User: What is the target, and where does the binder sit?

Advisor: It is bacterial [ribosomal protein bS18]-alanine N-acetyltransferase. The site spans several strands and neighbouring loops, mixing hydrophobic patches with charged side chains. All structures and binding effects here, however plausible, are computed rather than measured.

User: The target sequence is: MSERQLRDAEPRDLDQLLEIERAQFPEPWTRSMLLDEIGNHDSRRYRVLELAGEILGYAGVMFVLGDELHLNSIATKPGFEGSGVARALMDDLIFDAENRGVARATLEVAASNERAQRLYYHYGFSPVGVRRRYYSLTGEDALIMWAHWDEPKA

The starting 73-residue minibinder is: GKLDLFEYMDRILDPDDPEDVELMERLYEIMENGGTKEEFLAAVYEKYPEAEDYDPHELISEIIRLLRRYFRR

This is the structural model for those sequences.
């Protein structure tokens, strides 16, 4: 029985990543932008969850100025929502952040994206503000959220 | 009174202002070349000294969010 595997995104993944990107985001990355992101191992880390050649989801971060990460993308392939894909990717990114000594993270999320918001609350993110009309194609607001993983938990 | 940080961000780093574009390019280079928070903030405060009134961690993060969006290609 095949098992799901976490690994770094590779150029051979681009068609599947773009399919997921276009399905899940109002302002999707272009092919060349995503290729540049997955190839930038100095300040970016893009990971996929794979099962037998099928990409079930991916996530990417940018490490910033020594002690923060910005979550650029996290997305689940349509049809696999609720099967633990996003949680597996988040667990992987947090484990990597801990190993790097990075304890603070931020993201922006569409105000209407309740599923993603629930995921982020589970991982200790909370809203700190709203950027109005952040998504230029849809005119939708973004919630700005932070997590502080170096603080004692209750 | 003082604008909140998100309102303040609407007032600085205007992509239609050549001096702000030059500053944004400078800040992006500091970020990409492994610069420090001190170097980043010093560049911001050189043009925008009133930015010292905001929490430096939050300010840096919101500027980086703006830079990521502006330099997305």
């Amino acid at each position: 029985m095949s098992e799901r595997q976490l690994r770094d995104a590779e150029p051979r993944d681009l068609d599947q990543l773009l399919e997921i990107e276009r399905a899940q985001f109002p302002e999707p990355w272009t092919r060349s932008m995503l290729l540049d992101e997955i190839g930038n191992h100095d300040s970016r880390r893009y990971r996929v969850l794979e099962l037998a050649g099928e990409i079930l989801g991916y996530a990417g971060v940018m490490f910033v100025l020594g002690d923060e990460l910005h979550l650029n993308s996290i997305a689940t392939k349509p049809g696999f929502e609720g099967s633990g894909v996003a949680r597996a990717l988040m667990d992987d990114l947090i484990f990597d952040a801990e190993n790097r000594g990075v304890a603070r993270a931020t993201l922006e999320v569409a105000a209407s994206n309740e599923r993603a918001q629930r995921l982020y609350y589970h991982y200790g993110f909370s809203p700190v503000g709203v950027r109005r009309r952040y998504y230029s194609l849809t005119g939708e607001d973004a919630l700005i959220m932070w997590a502080h993983w170096d603080e004692p938990k209750a | 009174g003082k604008l909140d940080l998100f309102e303040y961000m609407d007032r600085i780093l205007d992509p239609d202002d050549p001096e702000d574009v030059e500053l944004m390019e400078r800040l992006y280079e500091i970020m990409e070349n492994g610069g420090t928070k001190e170097e980043f903030l010093a560049a911001v405060y050189e043009k925008y000294p009133e930015a010292e009134d905001y929490d430096p961690h939050e300010l840096i993060s919101e500027i980086i969010r703006l830079l990521r969006r502006y330099f997305r290609r």

Binder Glu62, in helix 5, forms a salt bridge with target Arg131. What happens to binding with the substitution E62F?

Advisor: Predicted binding decreases. No reliable pose emerges, so losing the charge pair is only a possible cause. The starting design remains the current lead.

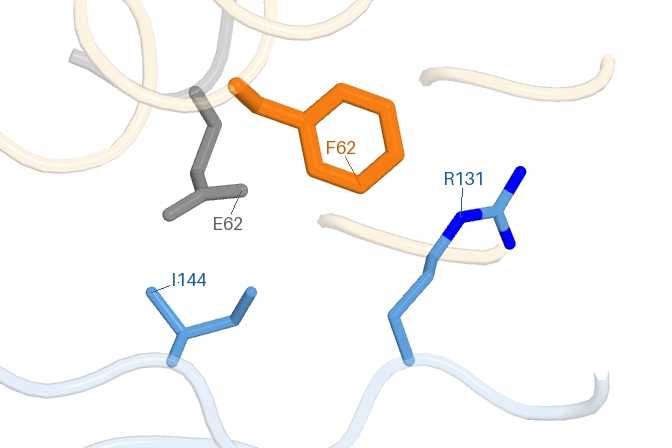
E62F beside target Arg131 and Ile144, with the old side chain gray, the new one orange and target residues blue. Each close-up shows one of several predicted models, with close polar atoms joined by dashes; the text goes by what most predictions agree on, which may be fewer bonds.

User: Binder Ser61, in helix 5, hydrogen-bonds to target Glu68 and rests against Trp146. Is S61G harmful or helpful?

Advisor: Helpful, by prediction. Gly61 only grazes target Glu68, His70 and Trp146, and binder Arg69 loses its salt bridge to target Glu27. Removing the side chain may let the helix settle more comfortably. S61G joins the current lead.

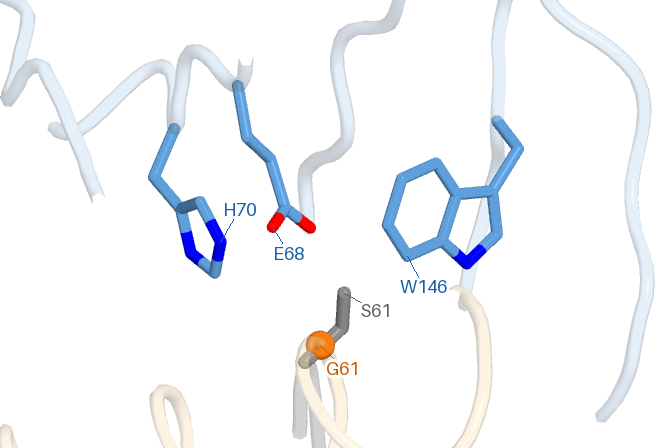
S61G near target Glu68, His70 and Trp146.

User: Returning to binder Glu62 and its bridge to target Arg131, is the E62A variant a stronger binder?

Advisor: No, it is predicted to be far weaker. Ala62 makes no lasting contact, and binder Phe6, Lys37 and Arg65 each lose some packing. The bridge probably helps seat this design.

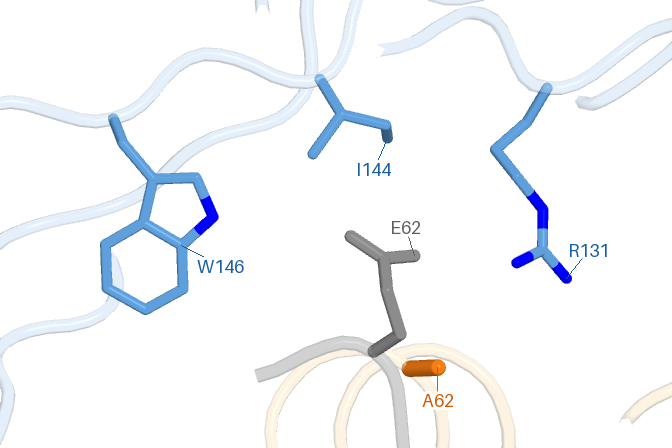
E62A near target Arg131, Ile144 and Trp146.

User: Binder Arg65, in helix 5, pairs with target Glu108, hydrogen-bonds to Thr106 and touches Tyr134 and Ile144. True or false: R65Y binds less tightly than the current lead.

Advisor: True, far less tightly in the prediction. The variant has no dependable pose, but a rigid, neutral ring plausibly cannot replace a flexible cation.

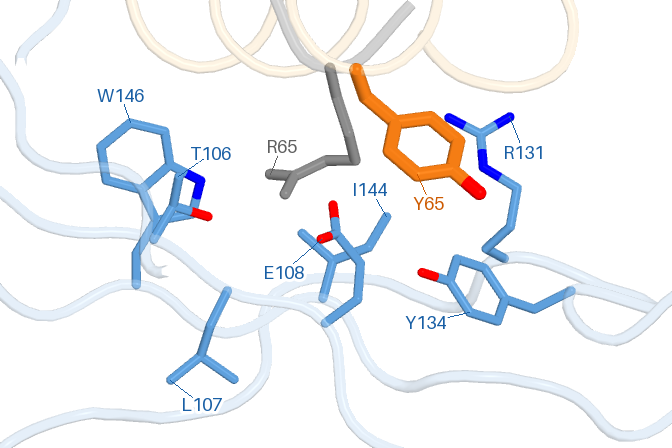
R65Y amid target Thr106, Glu108, Tyr134 and Ile144.

User: Binder Ile30, in helix 2, brushes target Leu65, and binder Arg73, at the tail, brushes target Met33. Tell me if I30L/R73L compromises binding.

Advisor: No, predicted binding is intact. Leu30 still grazes target Leu65 and Leu73 has no stable partner, suggesting peripheral roles. Neither is kept, since ties leave the current lead unchanged.

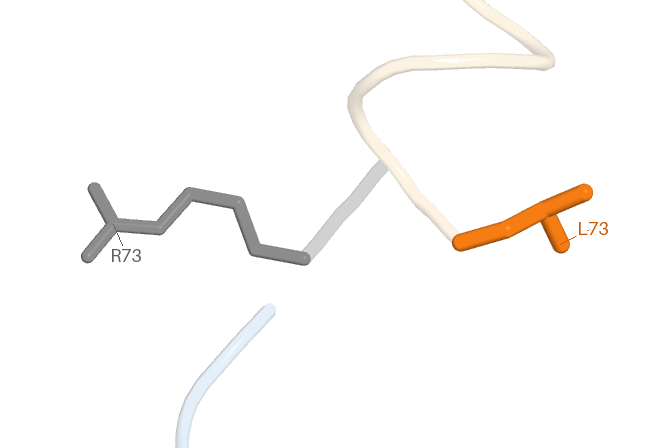
R73L, with the old binder overlaid on the new pose and no target residue close enough to draw.

User: Binder Phe40, in helix 3, leans on target Leu65, which binder Ile30 skims. What happens with I30A/F40L?

Advisor: Computed binding decreases. Leu40 retains the contact, while Ala30 loses it. Smaller side chains may weaken this patch or the binder's core, though the step cannot separate their effects.

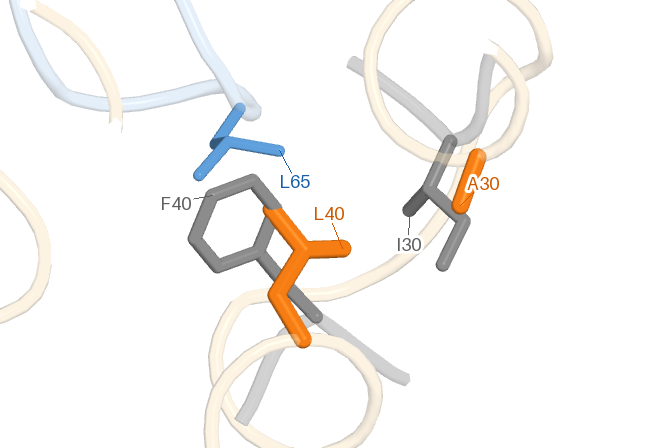
I30A/F40L beside target Leu65.

User: Binder Ile60, in helix 5, lightly touches target Leu65 and Glu68. Does I60L harm or help?

Advisor: Neither; it is predicted to be roughly neutral. Leu60 packs against target Leu65, and binder Arg72 gains a hydrogen bond to target Glu27's backbone. These additions apparently matter little, and Ile60 stays.

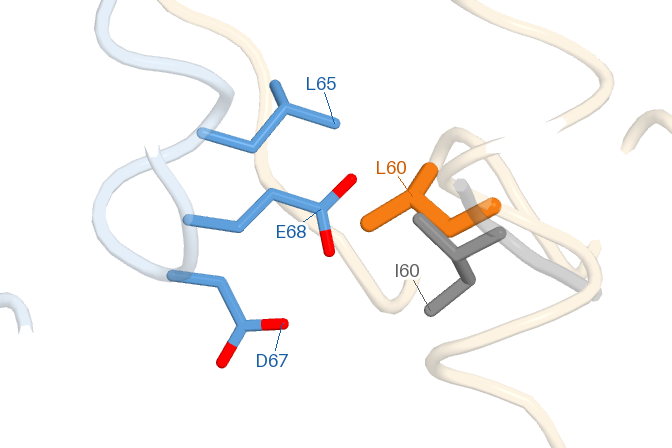
I60L near target Leu65, Asp67 and Glu68.

User: Binder Phe6, in helix 1, covers target Val128, Gly129, Arg131 and Ile144. Binder Arg68, in helix 5, touches target Met62, hydrogen-bonds to His70 and pairs with Glu108. Is F6V/R68D stronger?

Advisor: No, it is modelled as weaker. Val6 reaches only target Arg131, and Asp68 holds no contact. Lost aromatic packing, charge reversal near target Glu108, or both could be responsible.

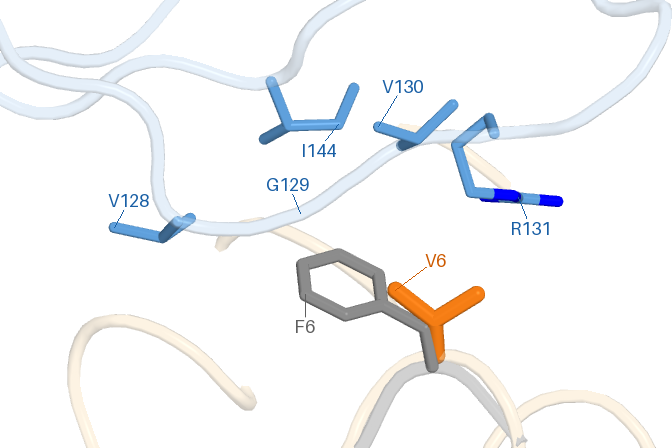
F6V beside target Val128, Gly129, Arg131 and Ile144.

User: True or false: E62D, shortening the binder acid paired with target Arg131, loosens binding.

Advisor: False; predicted binding is roughly equal. Asp62 preserves the bridge, so charge seems to matter more than length here. Glu62 stays.

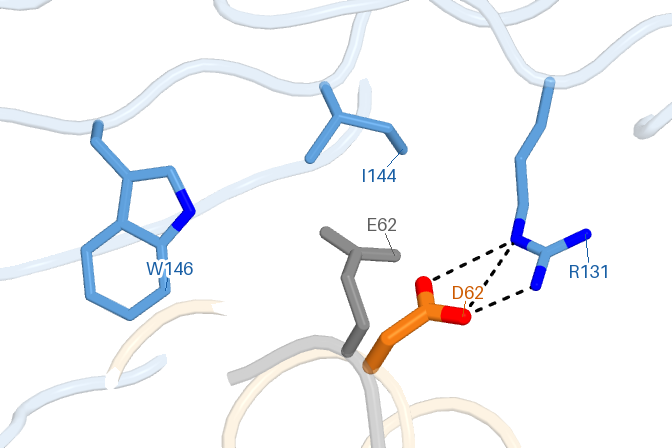
E62D near target Arg131, Ile144 and Trp146.

User: Binder Met31, in helix 2, lies against target Met62 and Val64. Tell me if M31V compromises binding.

Advisor: It doesn't; it strengthens predicted binding. Val31 contacts target Leu65 instead, and its compact shape may fit this hydrophobic patch better. M31V is carried forward.

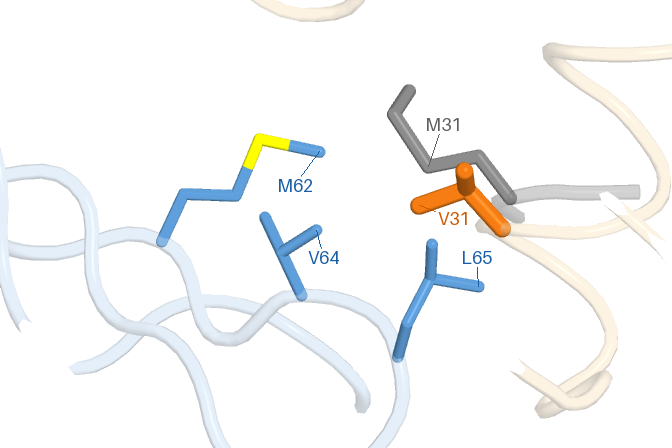
M31V beside target Met62, Val64 and Leu65.

User: Binder Gly61 scarcely meets target Glu68, His70 and Trp146. What happens with G61Y?

Advisor: Predicted binding falls sharply. Tyr61 hydrogen-bonds to target Glu68 and touches Thr106, but binder Phe6 loses target Ile144. Given glycine's advantage over serine, bulk here probably disturbs the helix's fit despite the new contacts.

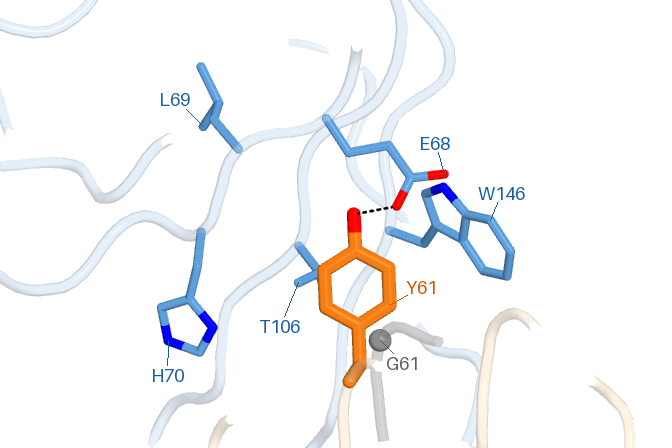
G61Y amid target Glu68, His70, Thr106 and Trp146.

User: Binder Arg69, in helix 5, rests on target Tyr134 and hydrogen-bonds to its backbone. Is R69M harmful or helpful?

Advisor: Neither, according to the prediction. Met69 keeps the packing without the hydrogen bond, suggesting that a long side chain supplies most of what is needed.

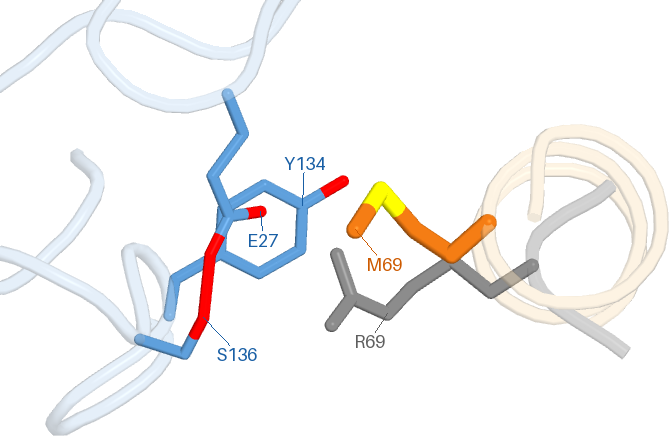
R69M near target Glu27, Tyr134 and Ser136.

User: Binder Lys47, in helix 3, has no regular target contact, while binder Ile64, in helix 5, meets target Val64 and His70. Is K47R/I64V stronger?

Advisor: Yes, it is predicted to be stronger. Arg47 still lacks a partner, and binder Val64 keeps both contacts. Binder Arg68 gains packing and a hydrogen bond with target His70, and binder Val31 reaches target Met62. The smaller valine may let its neighbours approach, but neither substitution is tested alone. Both enter the current lead.

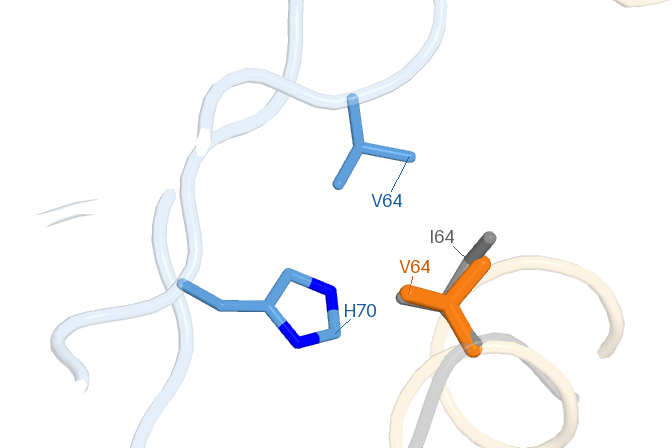
I64V beside target Val64 and His70.

User: Binder Asp10, in helix 1, now bridges to target Arg131. True or false: D10N binds less tightly.

Advisor: False; computed binding is about equal. Asn10 hydrogen-bonds to the same arginine, so a neutral polar contact appears sufficient.

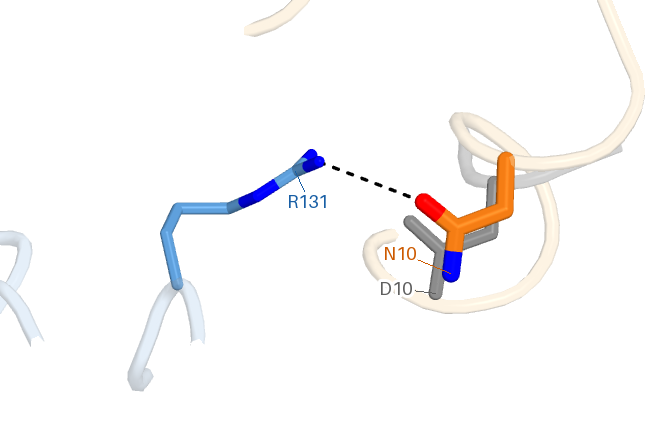
D10N beside target Arg131.

User: Binder Arg69 now hydrogen-bonds to target Ser136 as well as engaging Tyr134. Tell me if R69K compromises binding.

Advisor: No, binding is expected to hold. Lys69 loses target Ser136 but retains both interactions with Tyr134, probably the more useful partner. Target Arg131 also switches from binder Asp10 to Glu62.

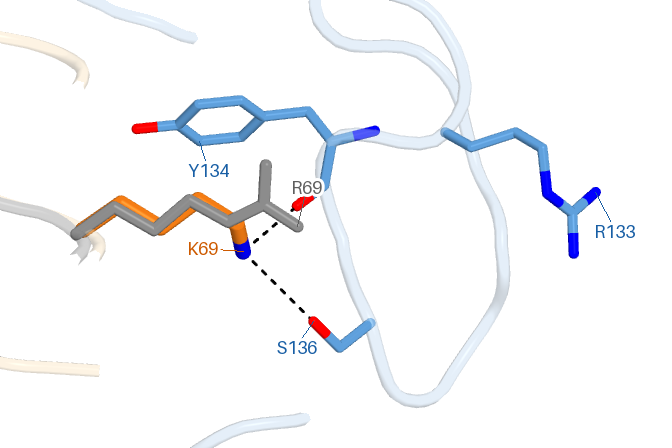
R69K near target Arg133, Tyr134 and Ser136.

User: Binder Arg65 and Arg68 both pair with target Glu108. The first also contacts target Thr106 and Ile144, the second Met62, His70 and Asn72. What happens with R65K/R68H?

Advisor: Modelled binding decreases. Lys65 keeps target Glu108 and Thr106 but loses Ile144. His68 touches target Trp29 and Met62 and hydrogen-bonds to Glu37, giving up Glu108, His70 and Asn72. Thinning that polar network is a likely cost, though either substitution could contribute.

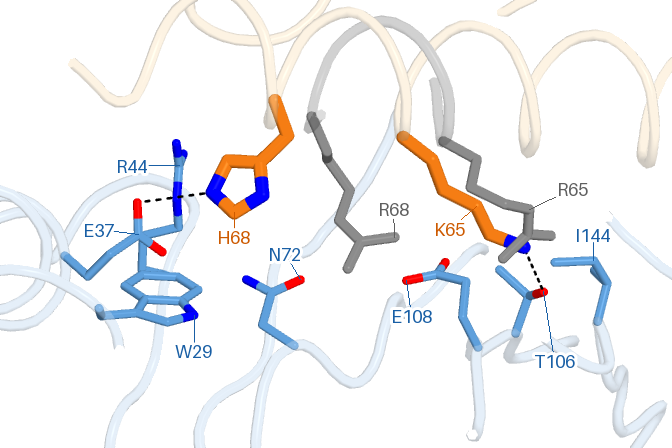
R65K/R68H amid target Trp29, Glu37, Asn72, Thr106 and Glu108.

User: Is R65L harmful or helpful, given binder Arg65's contacts with target Thr106, Glu108 and Ile144?

Advisor: Very harmful, by prediction. Leu65 lies against target His70 and Ile144 with no salt bridge or hydrogen bond, and binder Arg68 loses target His70. As with tyrosine, hydrophobic bulk seems a poor replacement for positive charge.

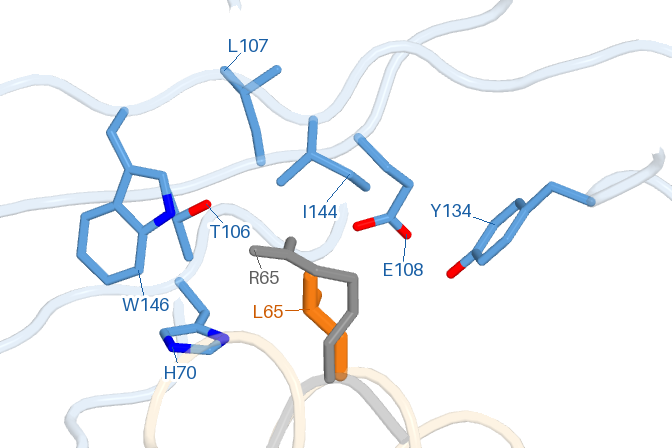
R65L amid target His70, Thr106, Glu108 and Ile144.

User: Binder Lys37, in helix 3, bridges to target Asp67 and sits near the like-charged Arg104. It and binder Ile60 both pack against target Leu65. Is K37Y/I60L stronger?

Advisor: No, it is predicted to be weaker. The bridge disappears, both new residues merely graze target Leu65, and binder Val31 loses packing. I60L alone is neutral in an earlier background, which points tentatively to K37Y.

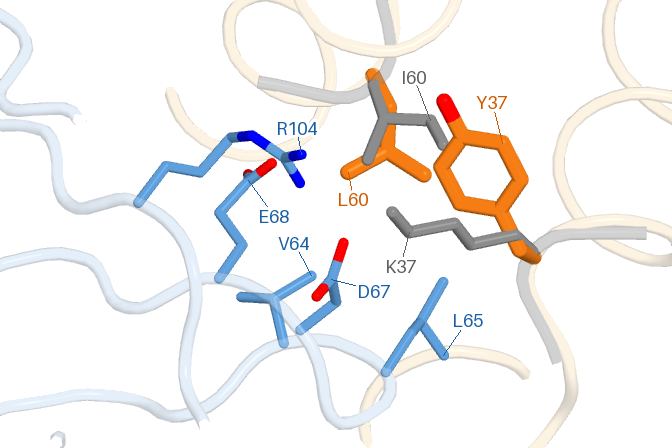
K37Y/I60L near target Val64, Leu65, Asp67 and Arg104.

User: Binder Phe40 contacts target Leu65, and binder Arg69 engages target Tyr134 and Ser136. True or false: F40M/R69N binds less tightly.

Advisor: True, as modelled. Met40 still meets target Leu65, while Asn69 hydrogen-bonds to Tyr134 without packing against it. Binder Tyr28 and Val31 also lose contacts. Reduced packing from either substitution could explain the decline.

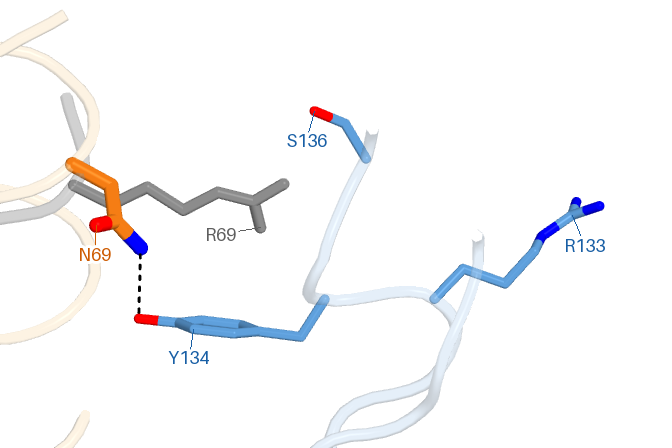
R69N near target Arg133, Tyr134 and Ser136.

User: Which design comes out best overall?

Advisor: The one carrying M31V/K47R/S61G/I64V, which has a confidently modelled interface and is predicted to bind far better than the start.

Its sequence is: GKLDLFEYMDRILDPDDPEDVELMERLYEIVENGGTKEEFLAAVYERYPEAEDYDPHELIGEIVRLLRRYFRR

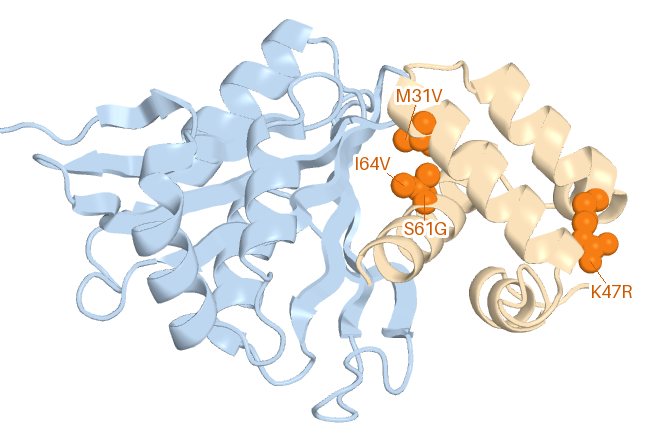
The final complex, with the target pale blue, the binder pale orange and side chains that differ from the start as orange spheres.

User: What does this target want from a binder?

Advisor: The predictions favor an interface centred on helix 5, with binder Arg65 and Arg68 sharing target Glu108, glycine at position 61, and a long side chain at 69 against target Tyr134. Target Arg131 appears to want an acidic partner, supplied by binder position 62 or, in the final design, Asp10.

Around target Met62, Val64 and Leu65, they favor compact binder Val31, with Phe40 alongside and Lys37 reaching target Asp67. Binder Val64 adjoins this patch, while binder Phe6 covers target Val128 and Ile144. Support for those last four binder residues comes only from paired substitutions.

The predictions argue against bulk at binder position 61, hydrophobic replacements at 62 or 65 and, less certainly, giving up Arg68 or either of those phenylalanines. An added contact does not ensure a gain, and a smaller side chain can serve better.